Shaping a minibinder against a pyridoxamine 5'-phosphate oxidase domain protein

A phenylalanine on one of the target's strands lay at the heart of this binding site, offering both an aromatic ring to lean on and a backbone open to hydrogen bonding. The target was a pyridoxamine 5'-phosphate oxidase N-terminal domain-containing protein from Candidatus Wolfebacteria, and its partner was a helical minibinder of 86 residues.

Target sequence: MNLTEKQKELLNRRKVVALATASKDADPQVTFVEINLVEDDDLVFTDNQMTTARNNILENGKVVLMAFEQDYGYCLKLFGTAQYHTGGERFEYVKHLADNEGFSPRAAVVITIEHVIEFS

Starting binder: MKEKLQKIKEEILSFGYLDDLMKKAVVIVIDGFKKGKTRKQIFDILKENAEDLGLPDNDDINSAFLMVIALMQDVYPGVLDEIKSQ

The predicted pose of the binder on its target:
């Protein structure tokens, strides 16, 4: 599902977002992640040091992200499937990010966007 | 850059809603950037302080770090790009 230009603009500016994951037993986890790349139909962030969220993603890829304006006047809820890339173009991209200097990234996490809800 | 980061730190710490945990995280993160530390070096300092901060795992440590990053951007949009260019 393709993001609109308005949705991409928010995600490129408000990069720190909430990530919801769950185990196969429906044990929920919410943490913050920083979006490293916004494409038309997917998002990328880096796994440097993730723990529970990583385990959930490896067990099942069902995720929800939530992003919002500083004043909460515009918010996005993004439903998607996470894929854990330990090689390939997206992994090479995150390995070379200046923000990842000193880390040894374990993966690029690629979120395919399936459904978006806007709040304004 | 050091003076700008000091002003950002002072403004964030003046917010009346931060608890002691977040105030400590703000100090660690912004002082780290003032000293030219990488994000990895700052993450490691937060991890060394994890017990005092009440942060039981790396997801929590990373969340505290990113909350400070978000606060820095709220106070001064573009500050992270300026740090990268140093």
């Amino acid at each position: 599902m393709n993001l609109t230009e308005k949705q991409k603009e928010l995600l490129n500016r408000r990069k720190v977002v909430a990530l919801a994951t769950a185990s196969k037993d429906a044990d929920p986890q919410v943490t913050f992640v920083e979006i490293n790349l916004v494409e038309d139909d997917d998002l990328v962030f880096t796994d440097n040091q993730m723990t529970t969220a990583r385990n959930n993603i490896l067990e099942n890829g069902k995720v929800v992200l939530m992003a919002f304006e500083q004043d909460y006047g515009y918010c996005l809820k993004l439903f998607g499937t996470a894929q854990y890339h330990t090689g390939g173009e997206r992994f090479e991209y995150v390995k070379h990010l200046a923000d990842n200097e000193g880390f040894s990234p374990r993966a690029a996490v690629v979120i395919t966007i399936e459904h978006v809800i806007e709040f304004s | 850059m050091k003076e700008k980061l000091q002003k950002i730190k002072e403004e964030i710490l003046s917010f009346g809603y931060l608890d002691d945990l977040m105030k400590k995280a703000v100090v660690i993160v912004i002082d780290g950037f003032k000293k030219g530390k990488t994000r990895k070096q700052i993450f490691d300092i937060l991890k060394e302080n994890a017990e005092d901060l009440g942060l039981p795992d790396n997801d929590d440590i990373n969340s505290a770090f990113l909350m400070v990053i978000a606060l820095m951007q709220d106070v001064y949009p573009g500050v992270l790009d300026e740090i990268k260019s140093q």

All structures and effects here were computed, and none was confirmed by experiment. In the starting model, binder helix 4 lay against that phenylalanine, F32, while helix 3 faced the target's E34, Q49, D99 and F103. Each mutant was made from the best design so far, called the parent, and compared with it.

I12L left predicted binding about the same, so the parent stayed. Neither isoleucine nor leucine at this helix 1 position made lasting contact with the target.

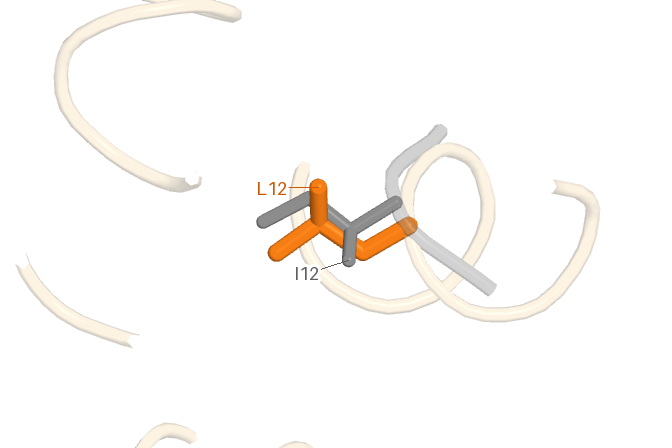
I12L, with the old side chain in gray and the new in orange; target residues, blue in the close-ups, are too distant to appear here. In every panel, a dashed line is a polar contact in that particular model; the text counts only contacts that most of the models share.

K40W+A70F was predicted to destabilize the complex severely. In the parent, K40 on helix 3 rested against the target's G102 and F103, and A70 on helix 4 against its V16. The mutant could not be placed reliably on the target. The rings may have been too bulky, but neither could be blamed individually.

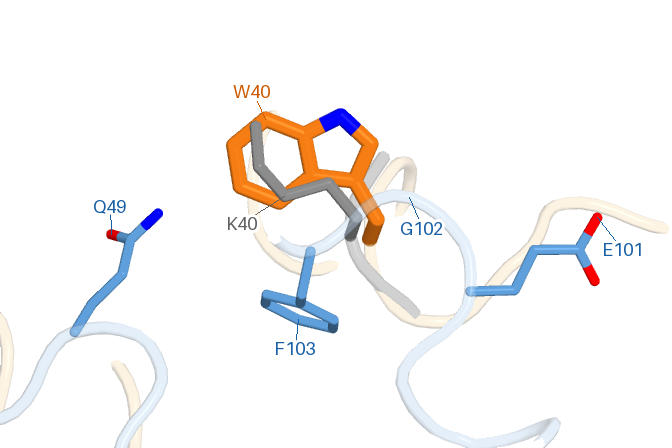
K40W beside target residues Q49, E101, G102 and F103.

R39M had a strongly negative predicted effect. The arginine on helix 3 had formed salt bridges with the target's E34 and D99, and without it the binding arrangement became uncertain. Methionine is long but uncharged, which suggests that this acidic patch needed a positive partner.

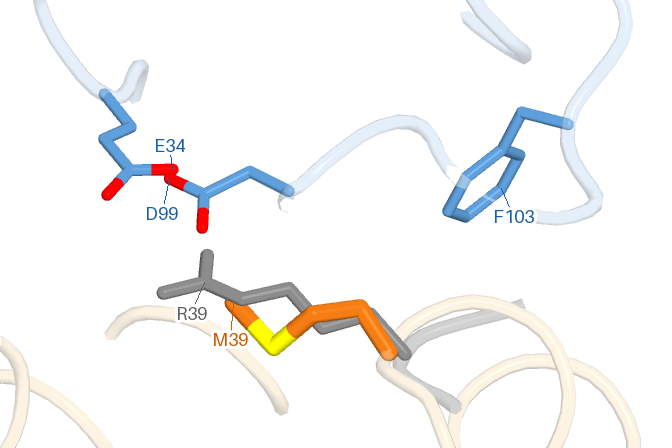
R39M with target residues E34, D99 and F103.

K40T+K47Y, both on helix 3, came out far behind in the prediction. Threonine still lay against the target's G102 and F103, but tyrosine gave up K47's glancing contact with target Q49, and binder N58 lost a hydrogen bond to Q49. These modest changes did not fully explain so large a drop.

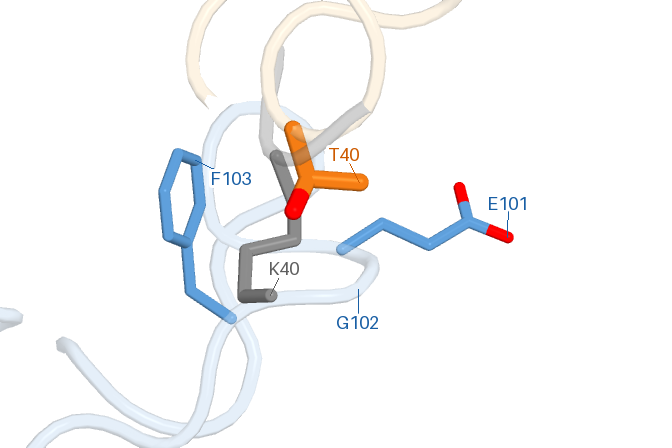
K40T near target residues E101, G102 and F103.

R39K+S63D was expected to reduce affinity. Lysine kept the salt bridges to the target's E34 and D99 but no longer pressed against D99. On helix 4, aspartate retained serine's hydrogen bonds to target T31 and the F32 backbone. Elsewhere, binder Q73 gained a bond to the target's R14 backbone, while binder N58 and D59 lost contacts with target Q49, T51 and Q29. Either mutation could have been responsible.

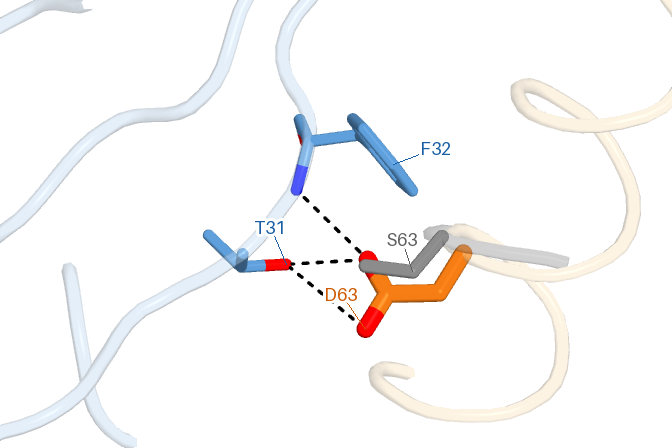
S63D with target residues T31 and F32.

K40Q+A70P was predicted to diminish binding, leaving the starting design as parent. Both positions kept their packing partners, glutamine added a hydrogen bond to target Q49, and binder I69 reached target V16, although binder N58 lost a bond to Q49. Proline tends to disrupt helices and may have strained helix 4, but losing the lysine could also have mattered.

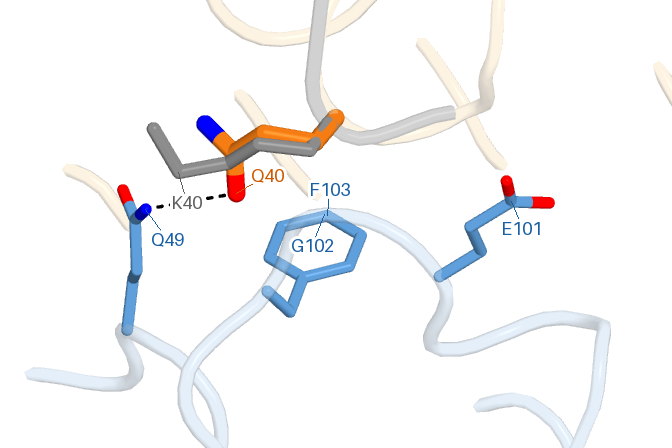
K40Q among target residues Q49, E101, G102 and F103.

N58G came out ahead in the prediction and became the parent. The asparagine at the start of helix 4 had hydrogen bonded to target Q49, whereas glycine bonded through its backbone to target T51. Binder D57 now settled against T51, and binder D59 against the target's T31 and A53. Removing the side chain probably let this end of the helix sit closer.

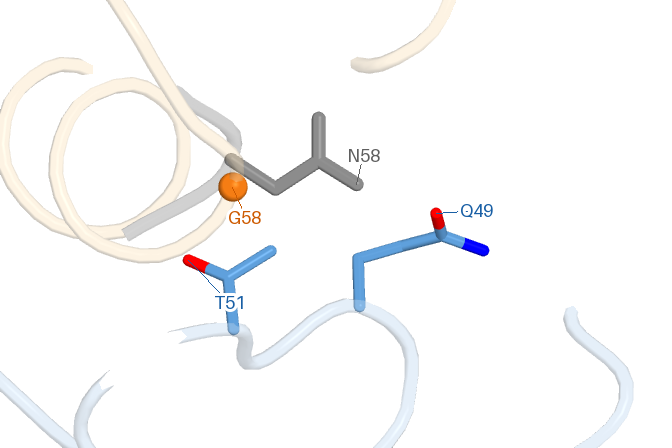
N58G beside target residues Q49 and T51.

Q73R was predicted to stabilize the complex and was carried forward with N58G. The glutamine, far along helix 4, had no consistent partner on the target. Arginine lay against target K15 and formed a salt bridge with target E34, so its extra reach and positive charge apparently put an idle position to use.

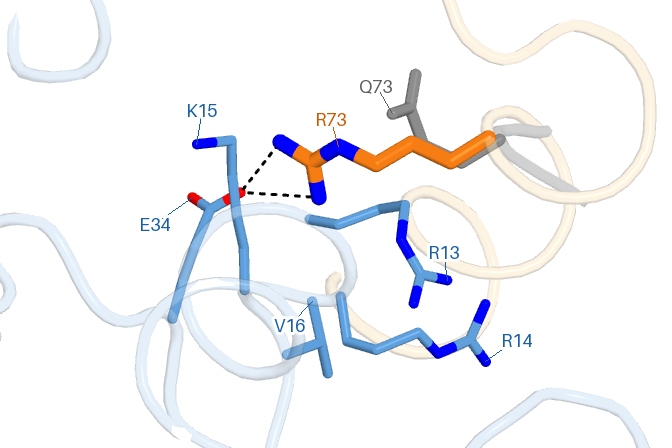
Q73R with target residues R13, R14, K15, V16 and E34.

E11R was essentially neutral in the prediction and was not kept. It reversed a charge on helix 1, but neither side chain engaged the target.

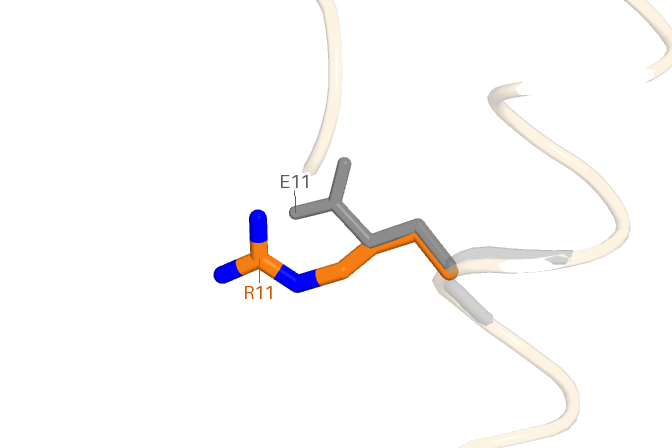
E11R, with no target residue near enough to be drawn.

For D59K+K84I, the predicted effect was negative. Binder D59 had hydrogen bonded to the target's Q29 and the backbone of T51, T52 and A53. Lysine only grazed T51 and T52, and binder D57 and G58 lost their hold on T51. On helix 5, isoleucine exchanged K84's salt bridge with target D99 for contact with target A98. The broken network around position 59 was a plausible cause, though the lost salt bridge may have contributed.

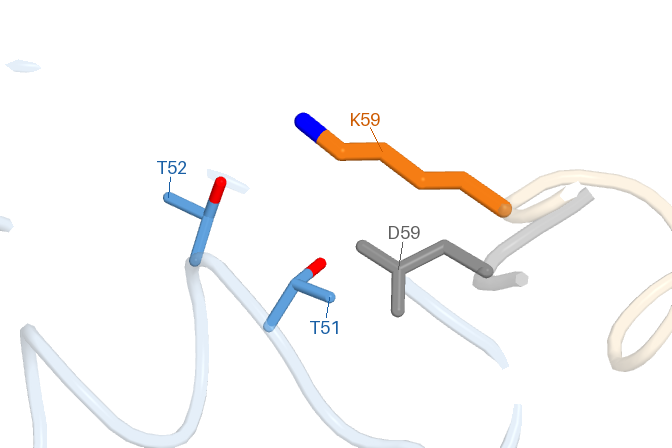
D59K near target residues T51 and T52, with the old binder laid onto the new pose.

T38V made little difference to expected affinity, and the parent stayed. This loop threonine had only brushed target E101, and valine's fuller contact with it brought no evident benefit.

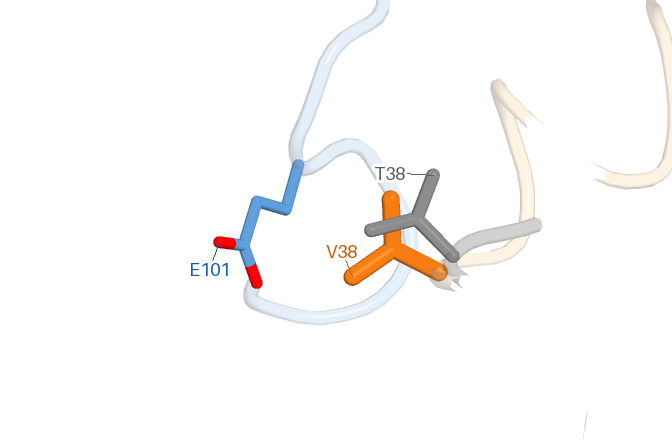
T38V next to target residue E101.

D74N came out about level in the prediction and was also left out. On helix 4, a salt bridge to target R14 became a hydrogen bond, while contact with target Q70 persisted. A neutral polar group seemed sufficient here.

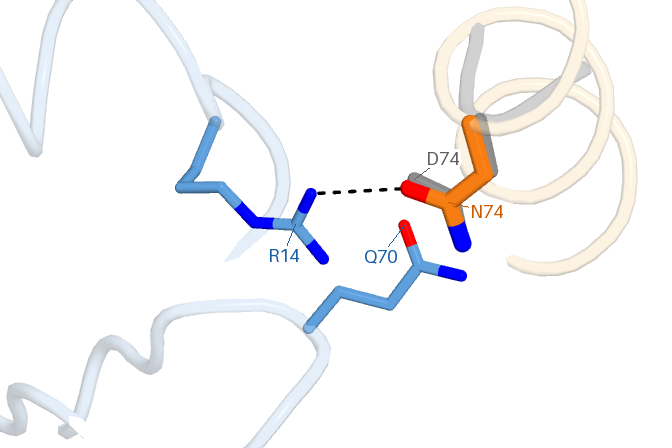
D74N with target residues R14 and Q70.

G58H was predicted to destabilize the complex. Histidine leaned on target T51, but glycine's backbone hydrogen bond disappeared, as did binder D57's packing against T51. A new bond from binder D59 to T51 evidently did not compensate. Like asparagine, histidine may have taken up too much room.

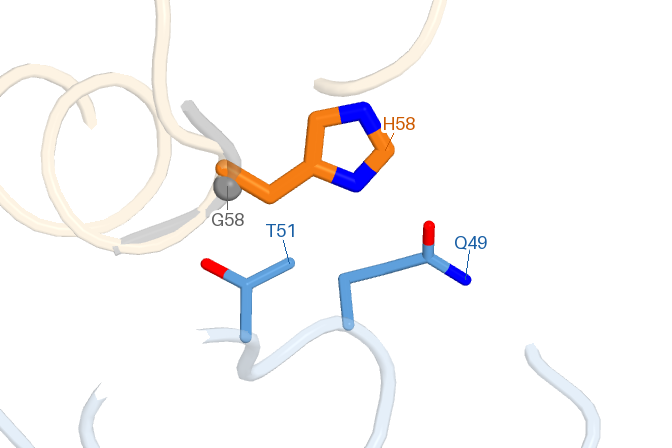
G58H beside target residues Q49 and T51.

F43L+R73W was expected to reduce affinity sharply. On helix 3, the smaller leucine still met target F103 but no longer reached target Q49. Tryptophan lost arginine's contacts with the target's K15 and E34 and merely skimmed its R13 and R14. Elsewhere, binder D59 and N62 gained hydrogen bonds and binder D57 lost packing. Both mutations removed contacts, so their shares of the loss were unclear.

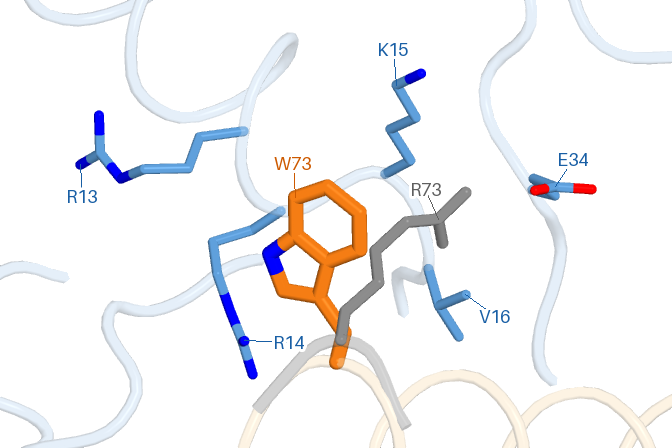
R73W among target residues R13, R14, K15, V16 and E34.

P56K+N62Q was predicted to boost binding, and both mutations joined the parent. Loop position 56 had no persistent target contact before or after. On helix 4, glutamine preserved asparagine's hydrogen bond to the target's F32 backbone and, being longer, also reached target M50. That contact may explain the gain, but replacing a rigid loop proline could have helped too.

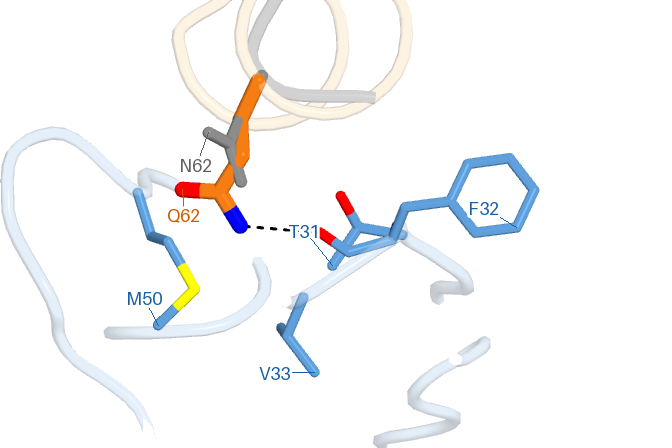
N62Q with target residues T31, F32, V33 and M50.

R73F came out behind in the prediction and was dropped. Phenylalanine made only faint contact with target R13, in place of arginine's interactions with target K15 and E34. As a lone mutation, it supported the idea that this position favored a long, positive side chain over a ring.

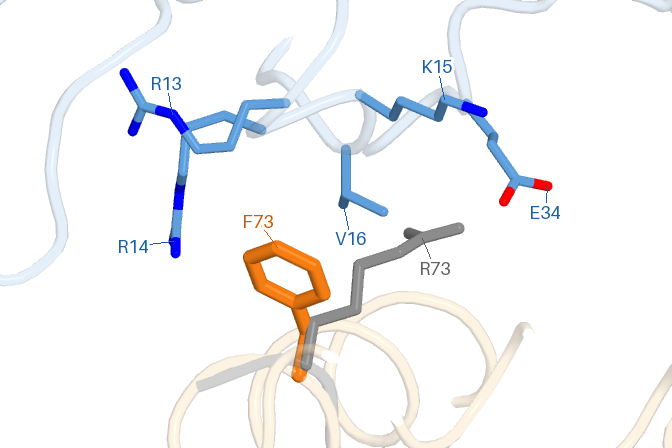
R73F near target residues R13, R14, K15, V16 and E34.

The best design overall was P56K+N58G+N62Q+Q73R. It came out far ahead of the starting binder in the prediction, with a confidently modelled interface.

Final binder: MKEKLQKIKEEILSFGYLDDLMKKAVVIVIDGFKKGKTRKQIFDILKENAEDLGLKDGDDIQSAFLMVIALMRDVYPGVLDEIKSQ

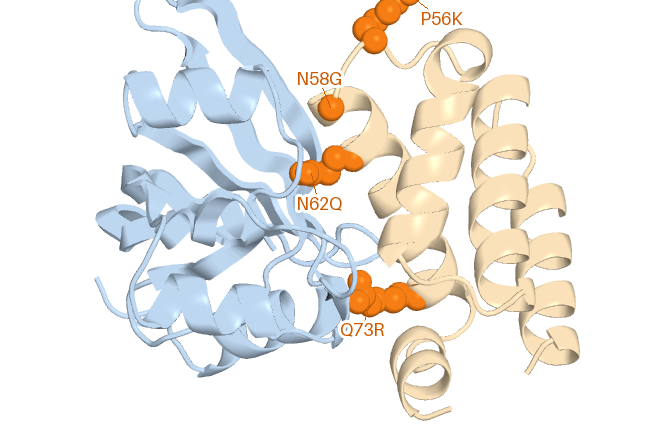
The whole final complex, with the target in pale blue, the binder in pale orange and the side chains that differ from the start as orange spheres.

The predictions favored a binder that brought positive charge to the target's E34 and D99. Arginines at binder positions 39 and 73 had the clearest support, and binder K84 also paired with D99. Around target T51, they favored a close fit, with glycine at binder position 58 flanked by hydrogen-bonding aspartates at 57 and 59. Along the target's strands, the binder's polar Q62 and S63 bonded to the F32 backbone, while its nonpolar L66 and A70 covered target V16. Binder K40 and F43 supplied a long side chain and an aromatic ring against target F103.

The predictions argued against removing the charge at binder position 39, adding bulk at 58 or placing an aromatic ring at 73. Mutants that replaced K40, F43, K47, D59, S63, A70 or K84 also fell behind, but always carried paired mutations, so those warnings were less certain. The substitutions tried at 11, 12, 38 and 74 were tolerated without any predicted gain.